User: Which surface of the target, a bacterial OsmC family protein, is the binder meant to cover? The binder is a 76-residue minibinder.

Target: MPTTLRADLEQEGPSTSKATVRSHTVFVDRPAAKGGADRGPAGGEYQLVALGGCFSSHLLAAIRAREAPISRVRVAVTGTMDGSPERFTAFTLSVDAVCDDRAVLEKLVLMAERACQVTNTLRQSTPIDVTVHARSASVV

Starting binder: DAEDLFREFQRGAHRALDIIENGGDSEEAFRIFFEAAERLFRLLREEGFSEEERKLHKERVDVRLDYLKEQYEAHR

Predicted starting complex, target first:
Amino acid sequence: MPTTLRADLEQEGPSTSKATVRSHTVFVDRPAAKGGADRGPAGGEYQLVALGGCFSSHLLAAIRAREAPISRVRVAVTGTMDGSPERFTAFTLSVDAVCDDRAVLEKLVLMAERACQVTNTLRQSTPIDVTVHARSASVV
Amino acid sequence: DAEDLFREFQRGAHRALDIIENGGDSEEAFRIFFEAAERLFRLLREEGFSEEERKLHKERVDVRLDYLKEQYEAHR
Repeated sequence: MPTTLRADLEQEGPSTSKATVRSHTVFVDRPAAKGGADRGPAGGEYQLVALGGCFSSHLLAAIRAREAPISRVRVAVTGTMDGSPERFTAFTLSVDAVCDDRAVLEKLVLMAERACQVTNTLRQSTPIDVTVHARSASVV
Repeated sequence: DAEDLFREFQRGAHRALDIIENGGDSEEAFRIFFEAAERLFRLLREEGFSEEERKLHKERVDVRLDYLKEQYEAHR
């Protein structure tokens, strides 16, 4: 049986929307350079957060479940926009963590990438590249 | 740079995984994977990357090969 998720957006100003998802609220807006009030990230920027967030949740869950010796995880997401009409044409997730066993980190990153519903959805139309950097625990 | 070359390999590796996970031709999937890996190692050598860097990338490829084999067994 399929699961349905819902977000409700309500106008808060000429360019500002307030989004409610379950008990959480965030603002969506346009940058000042595009005539917006800049009260929150743009919709496209939330797409980066969704990709990084979904991936991060799966990675952190995998680390916890396996008691993997991985800590201080950081994820940076970039999206390249191009074309007419404009769209994202590529995404990159850069994963950085403290781990002495690079192979373990690489495997868990791959598992998270393949399990993440946002990557599974976006990858059908847009390449998503993942880079991994393992920092040594002895240097931290 | 080496990470750009590795990203090209990753695209091939993901295509191979897509074939396996969708019940496609496993021989084609492994062929795509090994062709992407062979291209990566050839380009790393041609671009003058050190043996240490090439060895690191072989380990990264091996992780992905192991995962592809796991998915093949799981979807067979």

Model: The site spans one face of a helix and a neighboring strand, though the starting binder has no reliable placement. All structures and outcomes here are a model's predictions, plausible but untested by experiment.

User: What does E21P/L56Y do to the binder?

Model: It ranks about level with the start, which stays the baseline. Position 21 is in the binder's first helix and 56 in its third. Neither version docks reliably, so contacts offer no explanation.

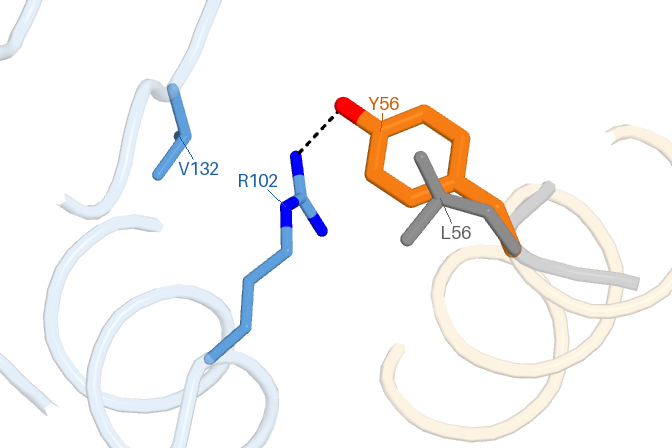
L56Y near target R102 and V132, with the old side chain gray, the new one orange and target residues blue. Throughout, dashed lines are the polar contacts of just the one model drawn; some don't hold up in repeat predictions, and the text doesn't count them.

User: And E21D?

Model: Computed binding goes down. Aspartate keeps the charge on a shorter side chain, but with no settled pose the cause is unclear.

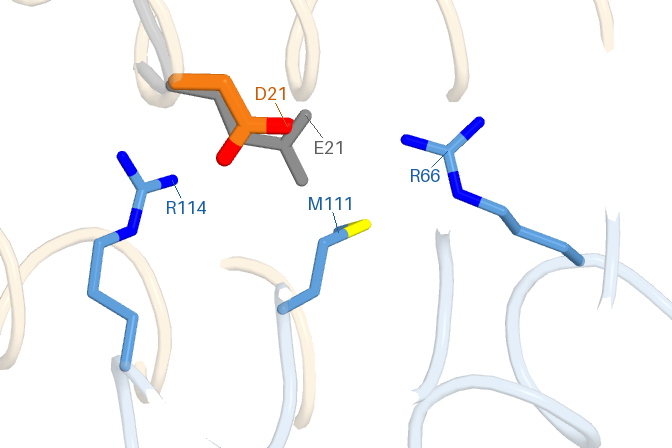
E21D with target R66, M111 and R114, the old binder laid onto the new pose.

User: What about H14F/R64W/Y67W?

Model: This design ranks lower. Large aromatics on the first and third helices leave the binder without a defined position.

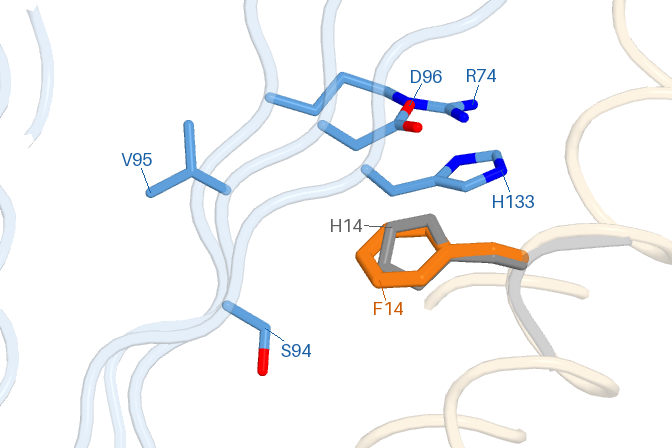
H14F with target R74, S94, V95, D96 and H133, the old binder laid onto the new pose.

User: How does H14Q/E21S/Y67P fare?

Model: Predicted affinity falls. Proline may disrupt the third helix, but docking remains uncertain and no single mutation can be blamed.

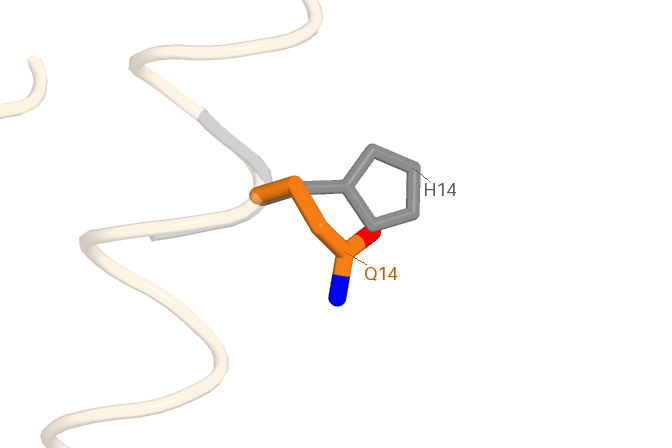
H14Q, the old binder laid onto the new pose, with no target residue close enough to draw.

User: L17M/Y67F/E70A?

Model: It is predicted to destabilize the complex. The binder gains a flexible methionine and sheds a hydroxyl and a charge, yet still finds no dependable site.

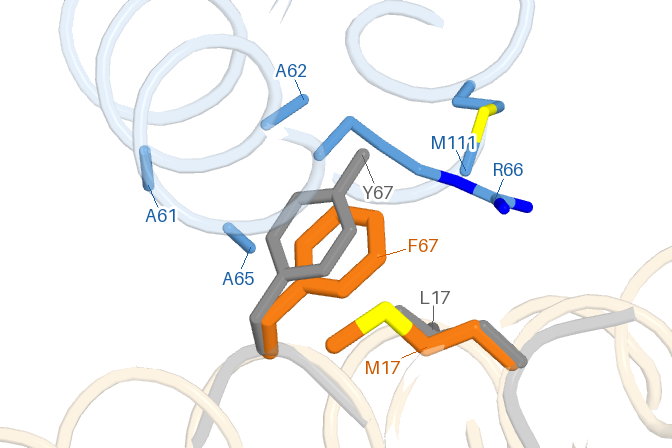
Y67F and L17M with target A61, A62, A65, R66 and M111, the old binder laid onto the new pose.

User: What happens with R64N/E70S?

Model: Computed binding goes down. Two long, charged side chains on the third helix become short and neutral, with no trustworthy contacts to interpret.

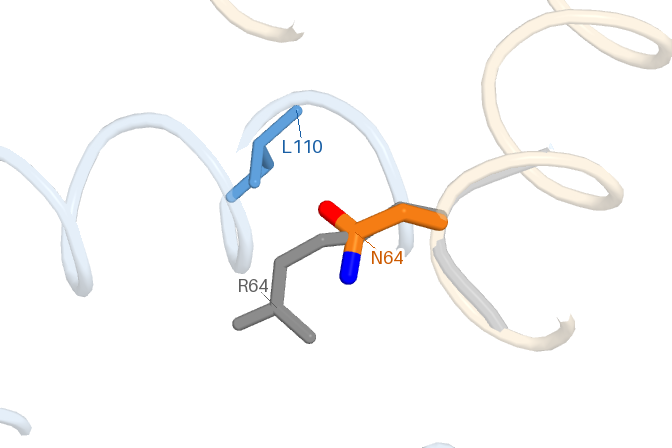
R64N near target L110, the old binder laid onto the new pose.

User: And L17W/R64Y/Y67M?

Model: It ranks lower, so the start remains the baseline. The pose is again too uncertain to say why.

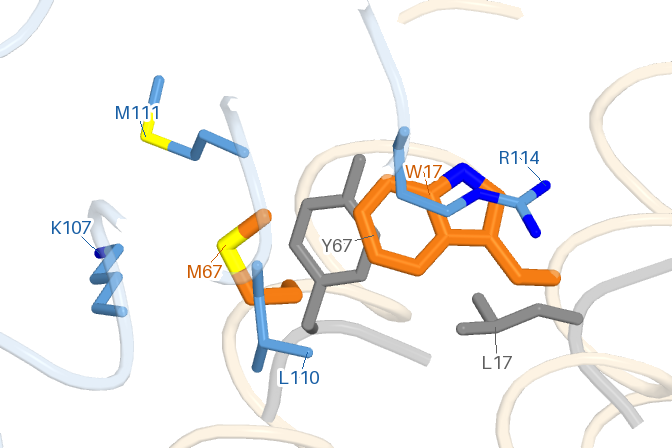
Y67M and L17W with target K107, L110, M111 and R114.

User: What about E3Q/R39Y/R64Y?

Model: Predicted affinity rises sharply, and this becomes the baseline. The binder now docks in a defined way. Its Q3 rests against target T131, its Y64 lies on target E106 and L110, and its Y39, on the second helix, makes no lasting contact.

A tyrosine ring plausibly suits the leucine better than arginine does. However, R64Y is also in the previous design, which ranks lower, so the credit belongs to the combination.

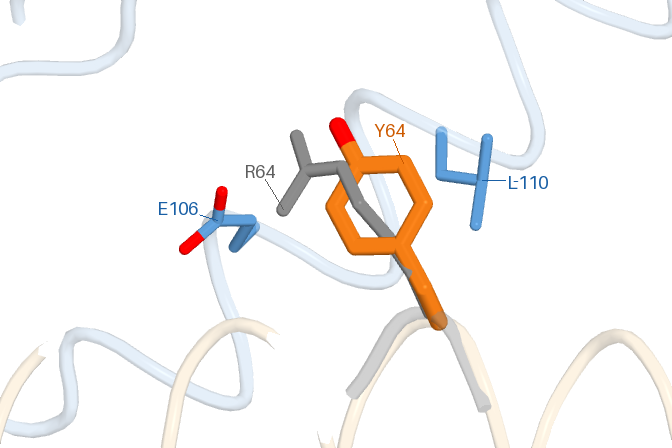
R64Y with target E106 and L110.

User: How does E21K/R60K do from there?

Model: Computed binding goes down steeply. In the baseline, binder E21 forms a salt bridge with target R114, and binder R60 forms one with target E106, despite lying near the positive target R102. The variant no longer docks reliably. Lysine at 21 probably repels R114, though the change at 60 may contribute.

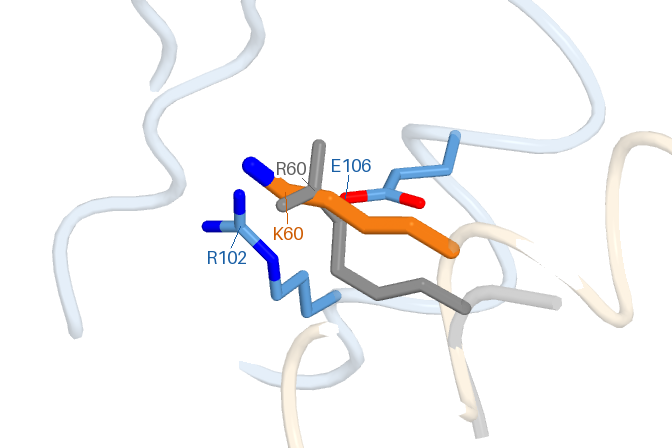
R60K with target R102 and E106.

User: And H14Q/L17Q?

Model: It ranks far lower. Binder H14 hydrogen-bonds to target E113 and R114 and presses against both and R123, while binder L17 leans on R114. With two glutamines the pose dissolves, perhaps because flexible amides replace neither the compact ring nor the nonpolar cover.

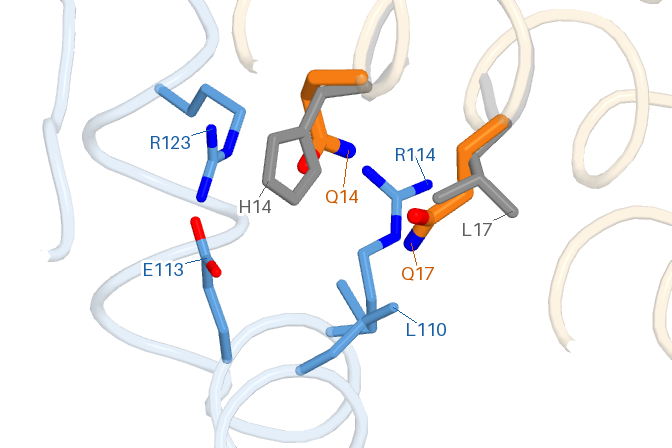
H14Q and L17Q with target L110, E113, R114 and R123, the variant laid onto the earlier pose.

User: What does R7Q/R11Q/E70A do?

Model: Predicted affinity is about unchanged, and the baseline stays. Three salt bridges disappear: binder R7 and R11 to target D129, and binder E70 to target K107. Q7 still touches D129, Q11 grazes target P127, and A70 has no steady partner. These bridges appear dispensable, possibly because water competes for the charges.

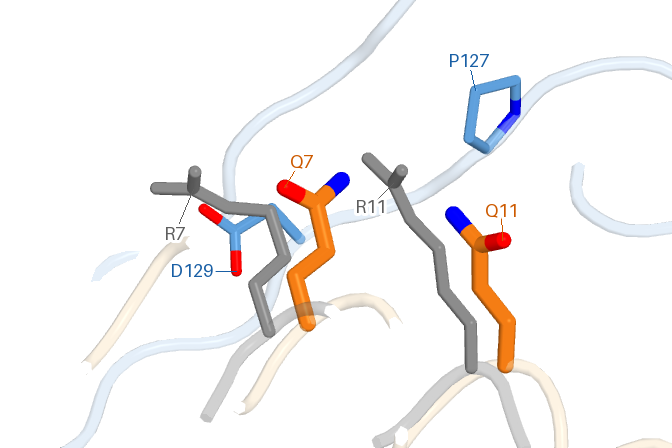
R7Q and R11Q with target P127 and D129.

User: And R11E/E70M?

Model: This pair is predicted to destabilize the complex. The bridges from binder positions 11 and 70 vanish, with E11 only brushing target P127 and M70 making no steady contact. The previous design tolerates losing both, so the likelier cost is a negative charge near target D129, although methionine's part is not separated.

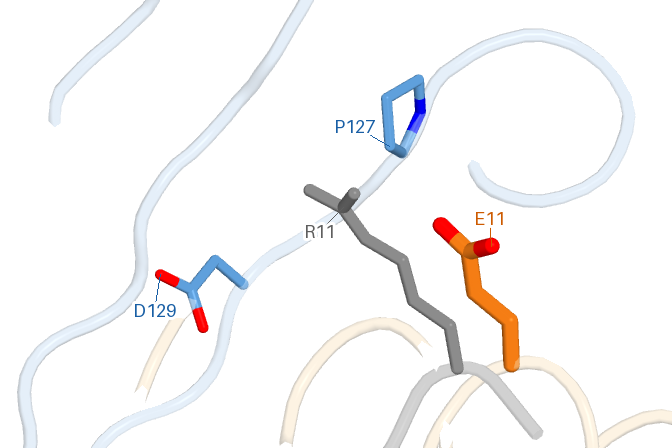
R11E with target P127 and D129.

User: What about F6H/Q10R?

Model: Computed binding goes up strongly, making this the baseline. Binder Q10 has a hydrogen bond to the backbone of target V130. Its replacement, R10, lies against V130 and forms salt bridges with target E113 and D129, linking the target's helix and strand. Binder position 6 only skims target E106 with either side chain. Arginine is thus the likelier contributor, though it is not tested alone.

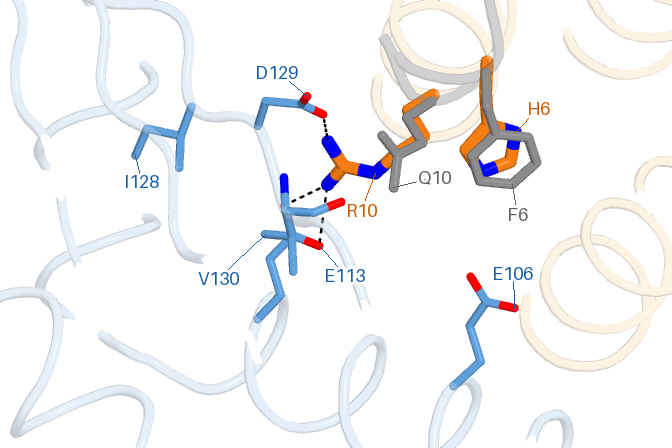
Q10R and F6H with target E106, E113, I128, D129 and V130.

User: How does R10N/L17E/R60N fare?

Model: Predicted affinity falls a long way. The mutations remove the binder's arginines that pair with target E113, D129 and E106, along with its leucine on target R114, and no stable placement remains. Asparagine is probably too short and lacks the charge to substitute, but the three effects cannot be separated.

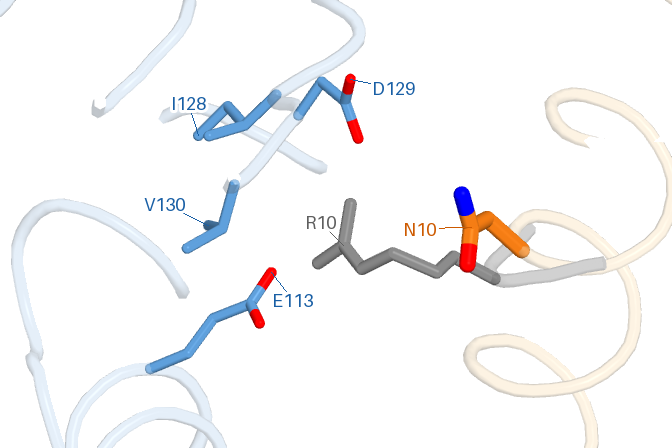
R10N with target E113, I128, D129 and V130, the variant laid onto the earlier pose.

User: H14R/Y67H?

Model: The design ranks much lower. In the baseline, binder H14 hydrogen-bonds to target E113 and R114, and binder Y67 covers target L110 and M111. The variant loses its defined pose. Arginine may be repelled by target R114 and R123, while histidine offers the nonpolar patch a smaller, more polar ring.

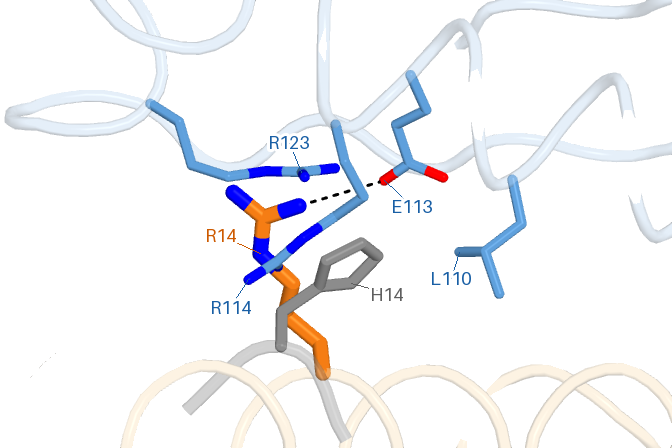
H14R with target L110, E113, R114 and R123.

User: What happens with R10E/H14W/E21D?

Model: It is predicted to destabilize the complex severely. The binder still docks, but its E10 holds none of the arginine's contacts, probably repelled by target E113 and D129. Binder W14 touches target L110, E113, R114 and R123 without histidine's hydrogen bonds, and binder D21 keeps the bridge to R114.

Elsewhere, binder R60 leaves target E106 and R102. New salt bridges, from binder D66 to target K107 and binder E70 to target R66, evidently do not compensate.

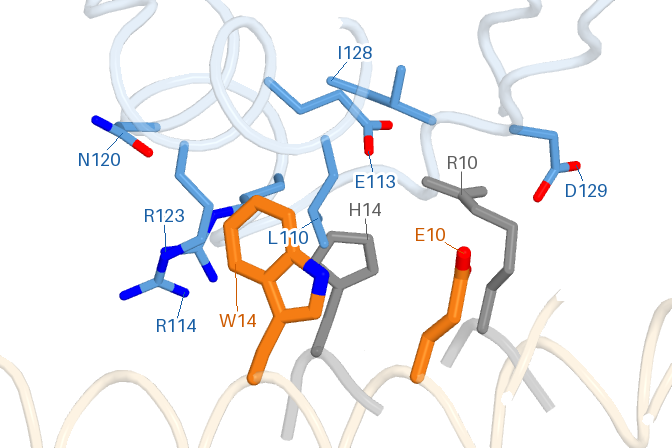
H14W and R10E with target L110, E113, R114, R123 and D129.

User: And L17F?

Model: Predicted affinity rises, and the mutation is kept. The binder's leucine touches only target R114, whereas phenylalanine also reaches target L110, so the broader ring probably covers more nonpolar surface. Binder R7 gains contact with target P127, binder H14 with target R123, and binder E59 forms a salt bridge with target R102. Binder R10 gives up its bridge to target D129.

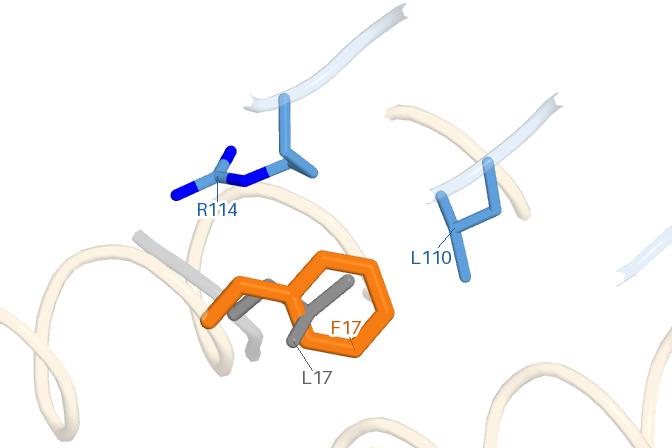
L17F with target L110 and R114.

User: Which design is best overall?

Model: The one carrying E3Q/F6H/Q10R/L17F/R39Y/R64Y. It ranks far higher than the start, and its predicted interface is well defined.

Final binder: DAQDLHREFRRGAHRAFDIIENGGDSEEAFRIFFEAAEYLFRLLREEGFSEEERKLHKERVDVYLDYLKEQYEAHR

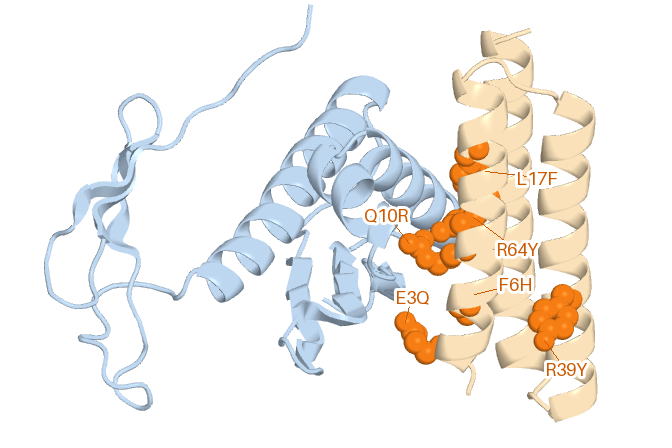
The whole final complex, target pale blue and binder pale orange, with side chains that differ from the start as orange spheres.

User: What does this target want from a binder?

Model: The predictions favor aromatic cover for the target's helix, with matched charges around it. Binder F17, Y64 and Y67 converge on target L110, with Y67 extending to M111 and the small, nonpolar V63 fitting against target A103, E106 and K107. Only F17's benefit is shown by a mutation on its own.

On the binder's first helix, they favor arginine at 10, which pairs with target E113 and hydrogen-bonds to the backbone of target I128. They also favor histidine at 14, bonding to target E113 and R114, and acids at 18 and 21 facing R114. On the third helix, binder R60 pairs with target E106, and binder E59 with target R102. The salt bridges from binder positions 7, 11 and 70 appear optional.

Judging from combined mutations, the predictions disfavor acids at binder positions 10 and 11, lysine at 21, polar replacements at 17 or 67, and giving up H14 or R60.